# Designing a nanobody against a DUF1905 protein

The target is a DUF1905 domain-containing protein from Microbacterium, or possibly one domain of it.

Target sequence: MQVEFAADIWRWEARAELWCFVAVPDEISEALHELPGPRAGFGSVPVEVRLAASVWRTSIFPETARGRFVLPLKKAVRQRYGLGVGDRVTVSIETVGI

Starting nanobody, numbered sequentially along the chain: QVQLQESGGGLVQAGGSLRLSCAASGNTFGIFAMGWYRQAPGKEREFVAGILLDDIRYADSVKGRFTISRDNAKNTVYLQMNSLKPEDTAVYYCAANTDDTDVTYWGQGTQVTVSS

Predicted structure:
């Protein structure tokens, strides 16, 4: 499954250090929940991510209370493009091994 | 690197309670998910309970009996296990994820044994 979407960068406020994420849109999240097979740690789905010129492997994690998946944004990628909380980015994700 | 250390396991009678702790050390500021898995002899490791950001999840088999909580100041997650059953007997593993890696960190595990 390969999808592209735009989302705002947000930070989880419970800690002083920055945890930056984008939310996978609801329709895409619903489609991801329907994928067969076992999940990785914490119910995560392995993905390849593309943002601008950067491509990397990570996982998207289900945030059950909000009914969505969230994608952590690597610090190195954020620093390379000067990205921070409130910025809107377009990302492409492709599921790996399912 | 993150290191995870579980404590609080032991032997308890059915219907009893235990409280597990998992303390994280090393580069802990990036941790956004912490939780518990367990593995009984001859079985695959299974999810028990976890906190992802502010989202709390439980396996169906432990809902209503186990409570997970987190102390961010101590980088510690707790599992309060009440109304324990013999089928809860397993090695309990702490797990954590950070925003800078695509891998899960695991503790060494702590044995929980529930006698009938």

All structures and binding effects here are computed estimates that only experiments could confirm.

## Variant 1

Q: How would you rate Ile31Thr + Asp99Tyr + Asp102Gly + Thr104Asn against the starting design, our first reference?

A: Neutral, by prediction. In the binder's CDR3 loop, Asp99 contacts only target Trp19, whereas Tyr99 also reaches Phe21, Pro72 and Lys74 and hydrogen-bonds to the backbone of Cys20 and Leu73. Gly102, however, gives up packing on target Arg57 and Thr58, so gain and loss may cancel. The other two swaps stay peripheral, and the reference stands.

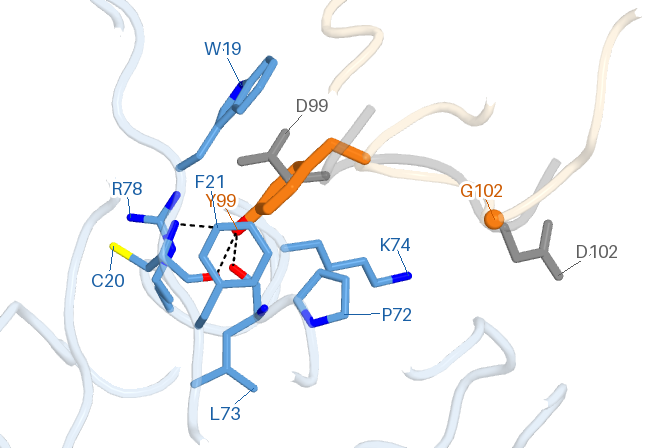
Asp99Tyr and Asp102Gly with target Trp19, Phe21, Pro72 and Lys74; old side chains are gray, new ones orange and target residues blue. The close-ups each come from a single predicted structure, whose polar contacts are dashed; the description keeps to bonds found in a majority of the models.

## Variant 2

Q: Is binding lower or higher after Asn97Tyr + Asp99Leu?

A: Neither; it is predicted to be essentially the same. Tyr97 lies against target Phe42 and Phe61, just as the smaller asparagine does. Leu99 keeps target Trp19 and adds Pro72, a reasonable nonpolar match, but the pair brings no net gain and is dropped.

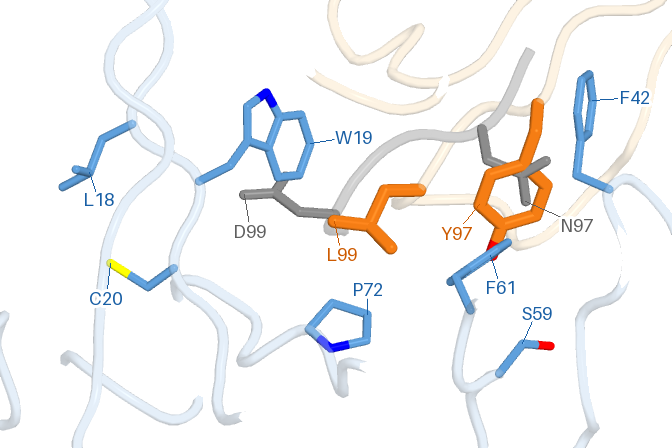
Asp99Leu and Asn97Tyr with target Trp19, Phe42, Phe61 and Pro72.

## Variant 3

Q: Can the Phe32Tyr + Arg57Thr variant out-bind the reference?

A: No, it is predicted to fall short, and no reliable binding arrangement emerges. In the reference, CDR1's Phe32 sits among target Trp19, Phe21 and Phe61, where an added hydroxyl might lack a partner. CDR2's Arg57 hydrogen-bonds to the target's Phe42 backbone, probably beyond threonine's reach. Either swap could be responsible.

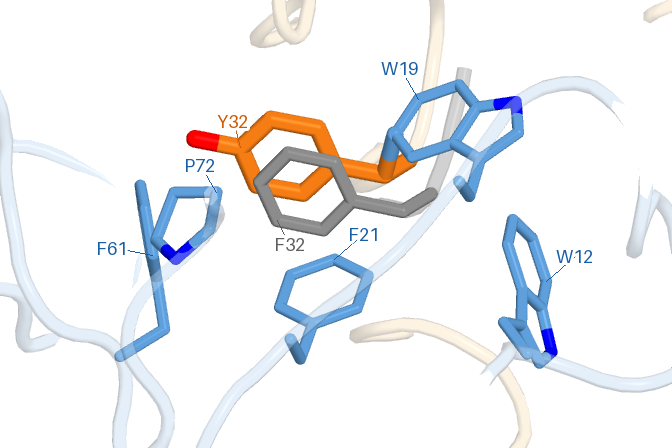
Phe32Tyr with target Trp12, Trp19, Phe21 and Phe61.

## Variant 4

Q: Is the Arg57Thr + Asp99Leu variant going to bind worse?

A: No, better in the prediction, and it becomes the reference. Thr57 trades arginine's bond to the target's Phe42 backbone for one to Thr64. Leu99 extends from target Trp19 to Phe21 and Pro72, plausibly suiting that greasy patch better than a charged aspartate. Each swap has appeared before without a gain, so context matters, and Phe32Tyr now looks the likelier problem in variant 3.

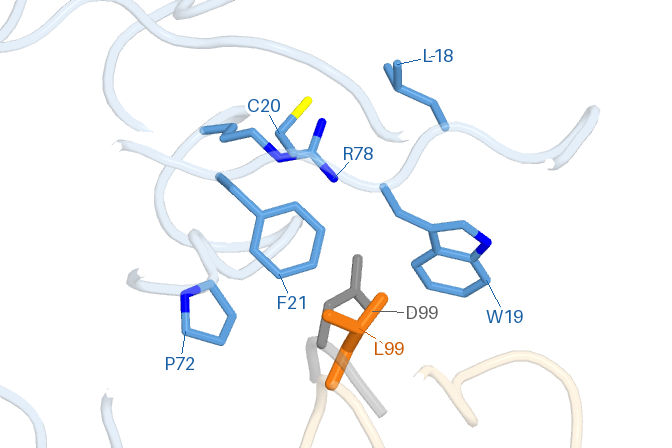
Asp99Leu with target Trp19, Phe21 and Pro72.

## Variant 5

Q: Does Met34Tyr + Leu53Val + Asp54Pro + Leu99Asn compromise recognition of the target?

A: Yes, severely in the model, which cannot place the binder with confidence. Valine shortens the side chain resting on target Trp10, Trp12 and Phe21, and proline removes the one that hydrogen-bonds to Trp12. Asparagine brings polarity to Leu99's nonpolar patch, while tyrosine adds bulk where Met34 only grazes target Phe42. The blame cannot be apportioned.

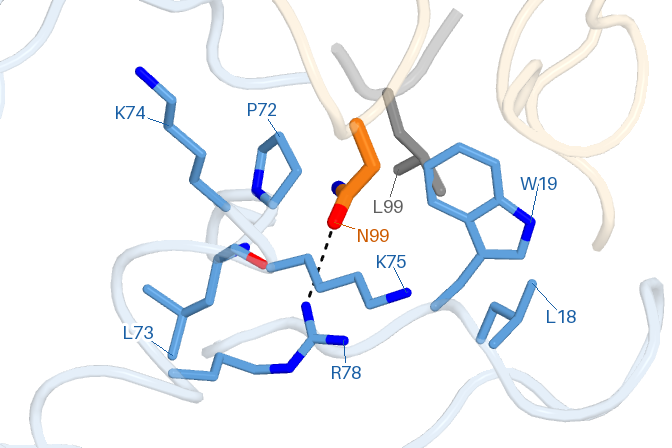
Leu99Asn with target Trp19, Pro72 and Lys74.

## Variant 6

Q: If you tried Leu53Asn + Asp55Asn, what would you anticipate?

A: Essentially no predicted change, so the reference stays. In CDR2, Asn53 keeps target Trp12 but exchanges Trp10 and Phe21 for Trp19. Asn55 loses aspartate's hydrogen bonds to the backbone of target Thr64 and Ala65. New packing of the binder's framework residues Tyr37 and Phe47 on target Phe42 may compensate.

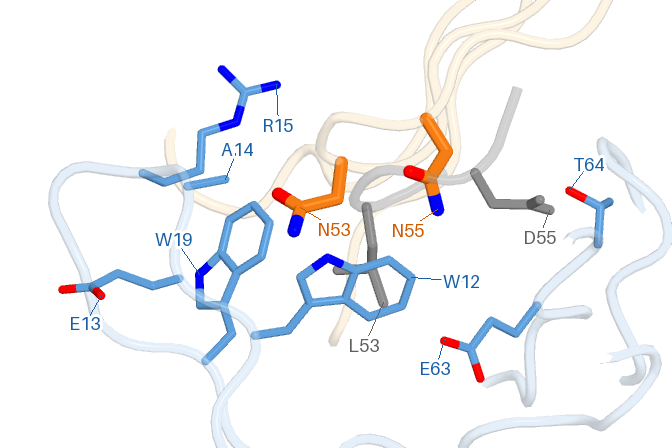
Leu53Asn and Asp55Asn with target Trp12, Trp19, Glu63 and Thr64.

## Variant 7

Q: How does Gly30Tyr + Gly35Asp rate as a modification?

A: Very harmful, the prediction says, with no dependable model of the complex. In the reference these two binder glycines only brush target Trp19 and Phe42, respectively. Glycine needs little room and permits unusual backbone angles, so a large ring or a charge may disturb the binder's own shape.

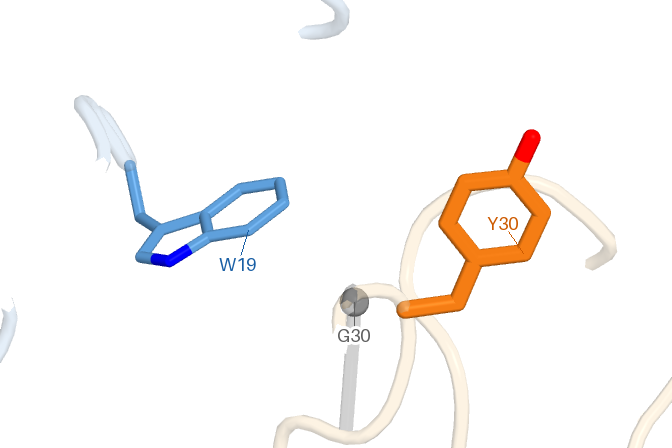
Gly30Tyr beside target Trp19, with the variant laid onto the earlier design's pose.

## Variant 8

Q: Does Phe29Val + Ala95Leu raise or lower binding?

A: Neither, as computed, and the pair is set aside. Val29 in CDR1 keeps target Trp19 and adds Glu17, suggesting that a ring is dispensable here. Leu95 in CDR3 covers target Gly41 as well as Phe42, but the binder's Asn97 loses Phe61, perhaps offsetting the extra packing.

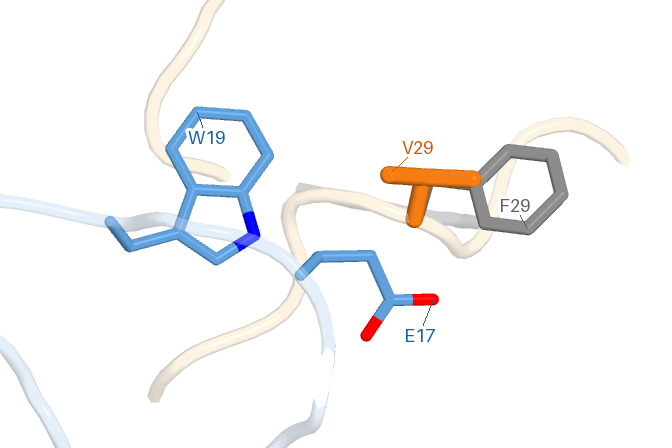
Phe29Val with target Glu17 and Trp19.

## Variant 9

Q: Can Gly35Ser + Asn97Gly beat the reference?

A: No, it is expected to bind less well, and its placement is uncertain. Glycine removes the side chain with which Asn97 meets target Phe42 and Phe61, possibly leaving a gap. Serine may also crowd position 35, near target Phe42, but the two effects cannot be separated.

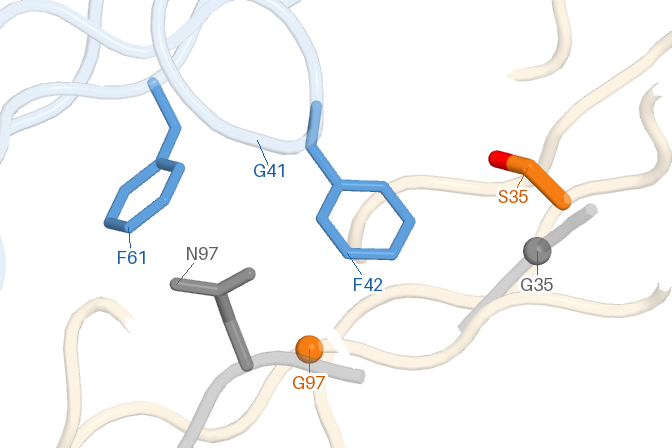
Asn97Gly and Gly35Ser with target Gly41, Phe42 and Phe61.

## Variant 10

Q: Will the Leu53Ile + Ala95Arg variant bind worse?

A: Yes, worse by prediction. Ile53 holds target Trp12 and Phe21 but loses Trp10, a contact that variant 6 gives up without net cost. Arg95 reaches target Gly41 and Phe42, as leucine does in variant 8, but brings a charge with no evident partner. That charge is a plausible cause, though it is never tested alone.

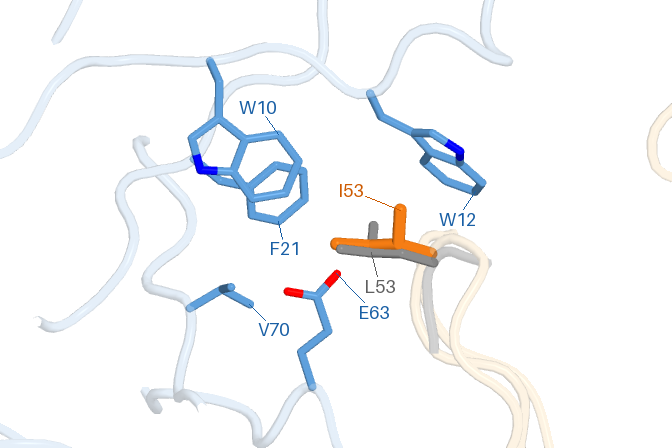
Leu53Ile with target Trp10, Trp12 and Phe21.

## Variant 11

Q: Is recognition compromised by Leu52Tyr + Asp55Gly?

A: Yes, in the model. In CDR2, Tyr52 gains a hydrogen bond to the target's Pro62 backbone but leaves Phe61, where leucine packs. Gly55 makes no lasting contact, giving up aspartate's hold on target Glu63, Thr64 and Ala65. The new bond apparently cannot repay these losses.

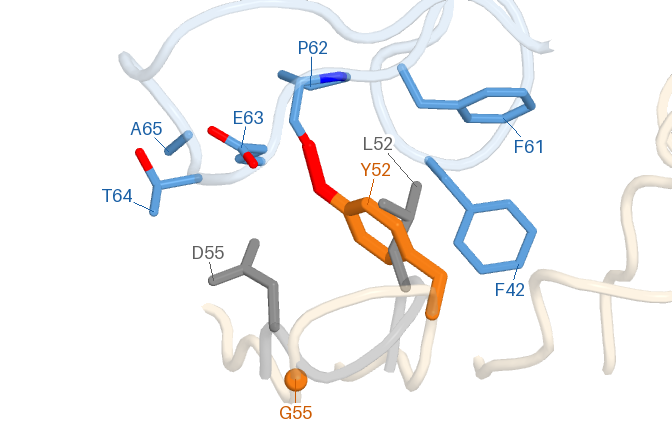
Leu52Tyr and Asp55Gly with target Phe61, Pro62, Glu63, Thr64 and Ala65.

## Variant 12

Q: What outcome would you anticipate from Gly30Asp + Asp55Leu?

A: A predicted decline. Asp30, like glycine, only skims target Trp19. Leu55 still meets target Glu63, but its nonpolar side chain cannot hydrogen-bond to the backbone of Thr64 and Ala65. Since variant 6 loses those bonds and ties, the cost may lie in leucine's greasiness or in replacing Gly30.

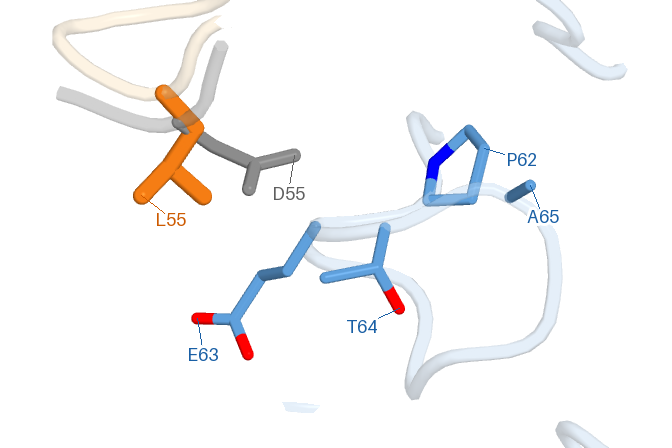
Asp55Leu with target Glu63, Thr64 and Ala65.

## Variant 13

Q: How would you rate Phe29Ser + Phe32Ile + Asp100Glu + Val103Arg?

A: Beneficial, by prediction, and this is the new reference. Ile32 stays hydrophobic, keeping target Phe21 and Phe61 while exchanging Trp12 for Trp19, which Ser29 vacates. In CDR3, the longer Glu100 reaches target Lys74, an opposite charge, and Arg103 just brushes Ser59; neither predecessor makes steady contact. Repacking and charge pairing may both help, but no swap is isolated.

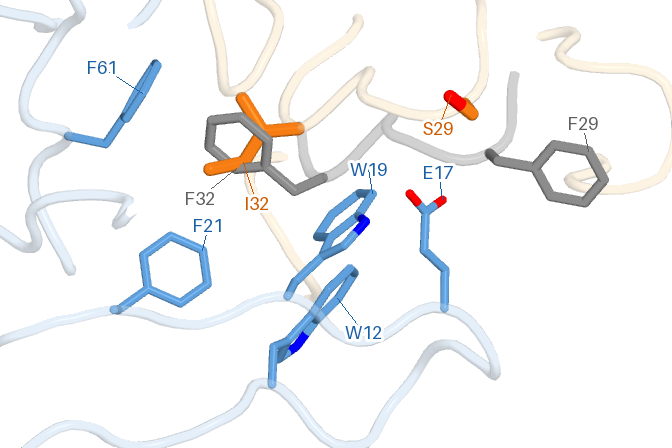
Phe32Ile and Phe29Ser with target Trp12, Glu17, Trp19, Phe21 and Phe61.

## Variant 14

Q: Is binding higher or lower with Ala33Ile + Leu99Met?

A: Much lower, as predicted. Ile33 in CDR1 adds target Phe61 to alanine's contact with Phe42, while Met99 keeps target Trp19 and Pro72 but loses Phe21. These modest changes hardly explain so large a fall. Isoleucine may be too bulky here, or methionine may fit less snugly than leucine.

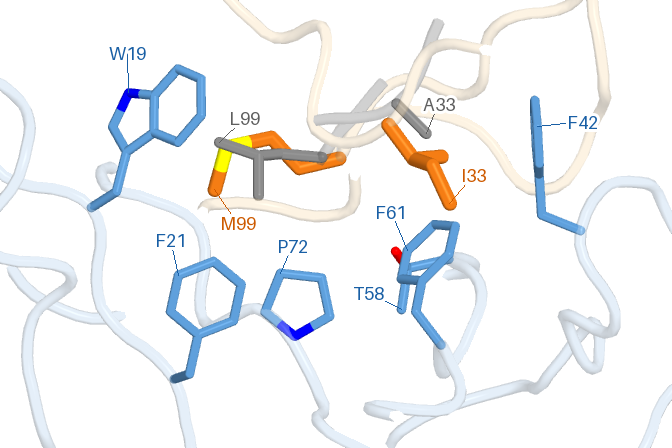
Leu99Met and Ala33Ile with target Trp19, Phe21, Phe42, Phe61 and Pro72.

## Variant 15

Q: Can the Ala33Gly + Asp102Ala variant out-bind the reference?

A: No, it is predicted to fall far short. Without its methyl group, position 33 nearly loses target Phe42, and the binder's Tyr37 stops packing there too. Ala102 keeps target Pro46 and Thr58 but forfeits aspartate's salt bridge to target Arg57. Either loss could matter, although variant 1 ties without Asp102.

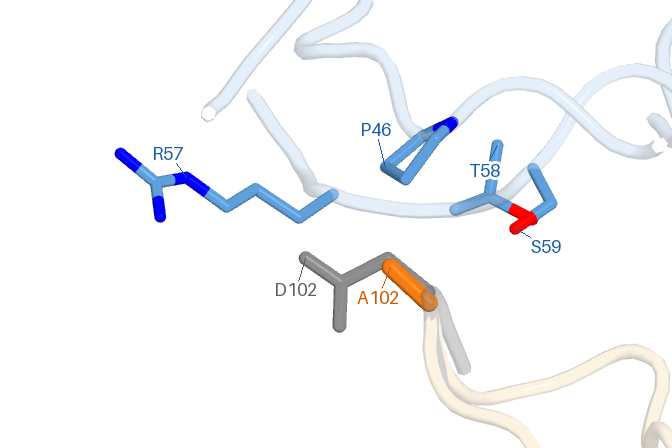
Asp102Ala with target Pro46, Arg57 and Thr58.

## Variant 16

Q: Is Gly35Ser + Asp55Lys + Ala95Leu + Asp102Ser going to bind worse?

A: Yes, far worse in the prediction, with no trustworthy docked arrangement. Ser35 and Leu95 both add bulk near target Phe42 and might crowd each other. Lys55 reverses a charge beside target Thr64 and Ala65, and Ser102 cannot form the salt bridge to target Arg57. Any of these could contribute.

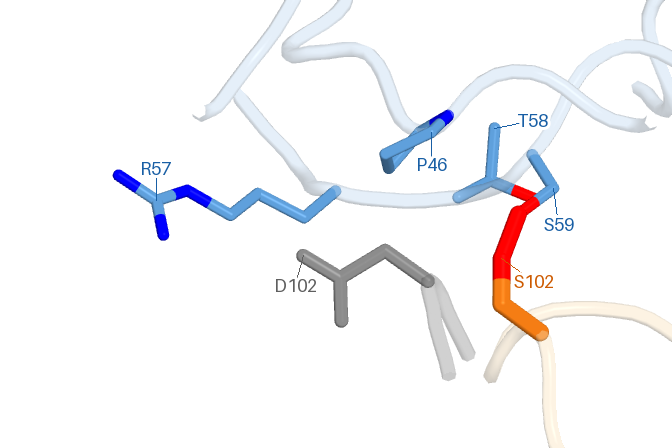
Asp102Ser with target Pro46, Arg57, Thr58 and Ser59.

## Variant 17

Q: Does Asn97Tyr + Thr98Ser + Glu100Asp + Asp102His compromise recognition?

A: No, predicted recognition is about the same, and the reference remains. Within CDR3, Tyr97 again preserves contact with target Phe42 and Phe61, Ser98 loses a faint touch on Phe61, and Asp100 shifts from Lys74 to Trp19. His102 keeps Thr58 without the bridge to target Arg57, so that charge pair appears dispensable in this setting.

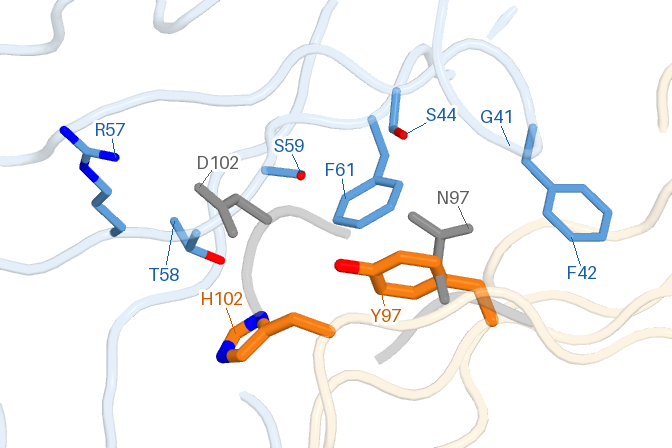
Asn97Tyr and Asp102His with target Phe42, Arg57, Thr58 and Phe61.

## Variant 18

Q: If you tried Thr28Val + Thr98Ser, what would you expect?

A: A predicted improvement, which makes this the reference. Direct contacts explain little: Val28 in CDR1 only grazes target Arg15, and Ser98 loses threonine's slight contact with Phe61. The loops may instead settle differently, since the binder's Ser29 and Asp55 gain hydrogen bonds to the backbone of target Trp19 and Thr64, respectively.

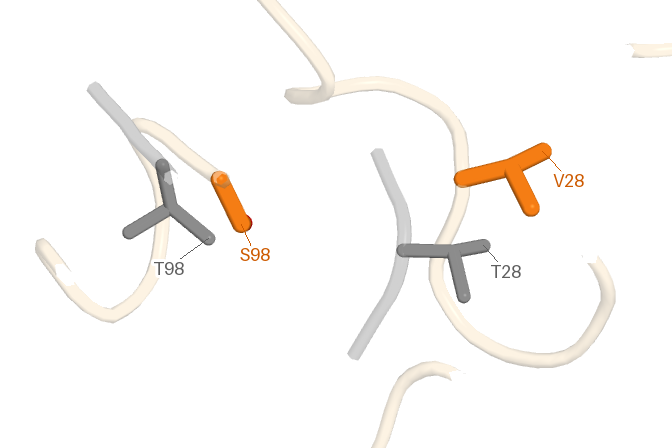
Thr28Val and Thr98Ser, with no target residue close enough to be drawn.

## Variant 19

Q: How would you rate Gly30Arg + Ile32Thr?

A: Very harmful, by prediction. Arg30 gains a salt bridge to target Glu17, but neighbouring Ser29 loses its backbone bond to Trp19. The smaller, more polar Thr32 keeps target Phe61 and meets Trp19, yet loses Trp12 and Phe21. An exposed charge pair probably cannot make up for poorer packing and a disturbed loop.

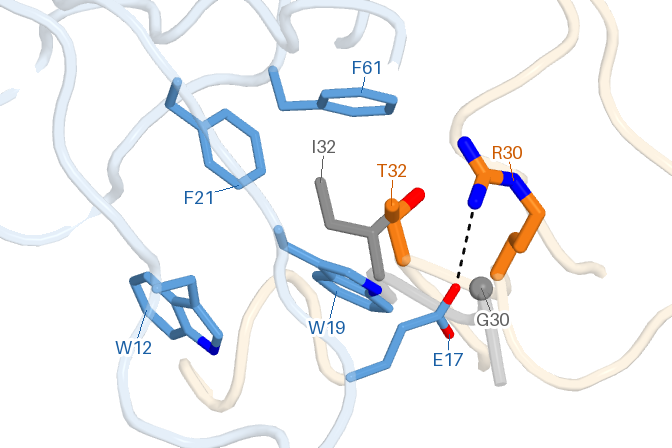
Ile32Thr and Gly30Arg with target Trp12, Glu17, Trp19, Phe21 and Phe61.

## What this target wants from a binder

The best design is variant 18, carrying Thr28Val + Phe29Ser + Phe32Ile + Arg57Thr + Thr98Ser + Asp99Leu + Asp100Glu + Val103Arg. It is predicted to bind far better than the start, and its modelled interface is moderately confident.

Final sequence: QVQLQESGGGLVQAGGSLRLSCAASGNVSGIIAMGWYRQAPGKEREFVAGILLDDITYADSVKGRFTISRDNAKNTVYLQMNSLKPEDTAVYYCAANSLETDRTYWGQGTQVTVSS

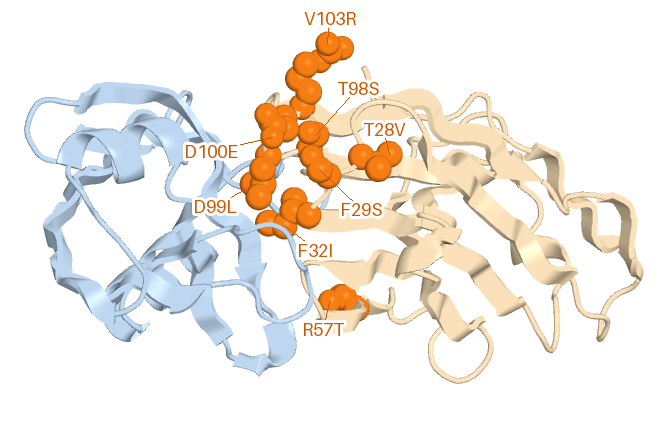
The final complex, with the target pale blue, the binder pale orange and side chains that differ from the start as orange spheres.

The predictions favor covering the target's aromatic surface with aliphatic side chains. The binder's Ile32, Leu52, Leu53 and Leu99 together meet target Trp10, Trp12, Trp19, Phe21 and Phe61. Around target Phe42, they favor the binder's small Ala33 and Ala95, its Tyr37, and asparagine or tyrosine at 97.

Polar groups line the edges. The binder's Ser29 backbone bonds to target Arg15 and Trp19, Asp54 to Trp12, Asp55 to the Thr64 and Ala65 backbone, Thr57 to Thr64, and Asp102 to Ser59. Some of these can be traded, as the ties with Asn55 and His102 suggest.

The predictions disfavor replacing the binder's Gly30, Ala33 or Gly35, putting a hydroxyl at 32 or arginine at 95, and using glycine, leucine or lysine at 55. Every swap is tested in company, so these preferences remain inferences, and an added contact alone is no promise of better predicted binding.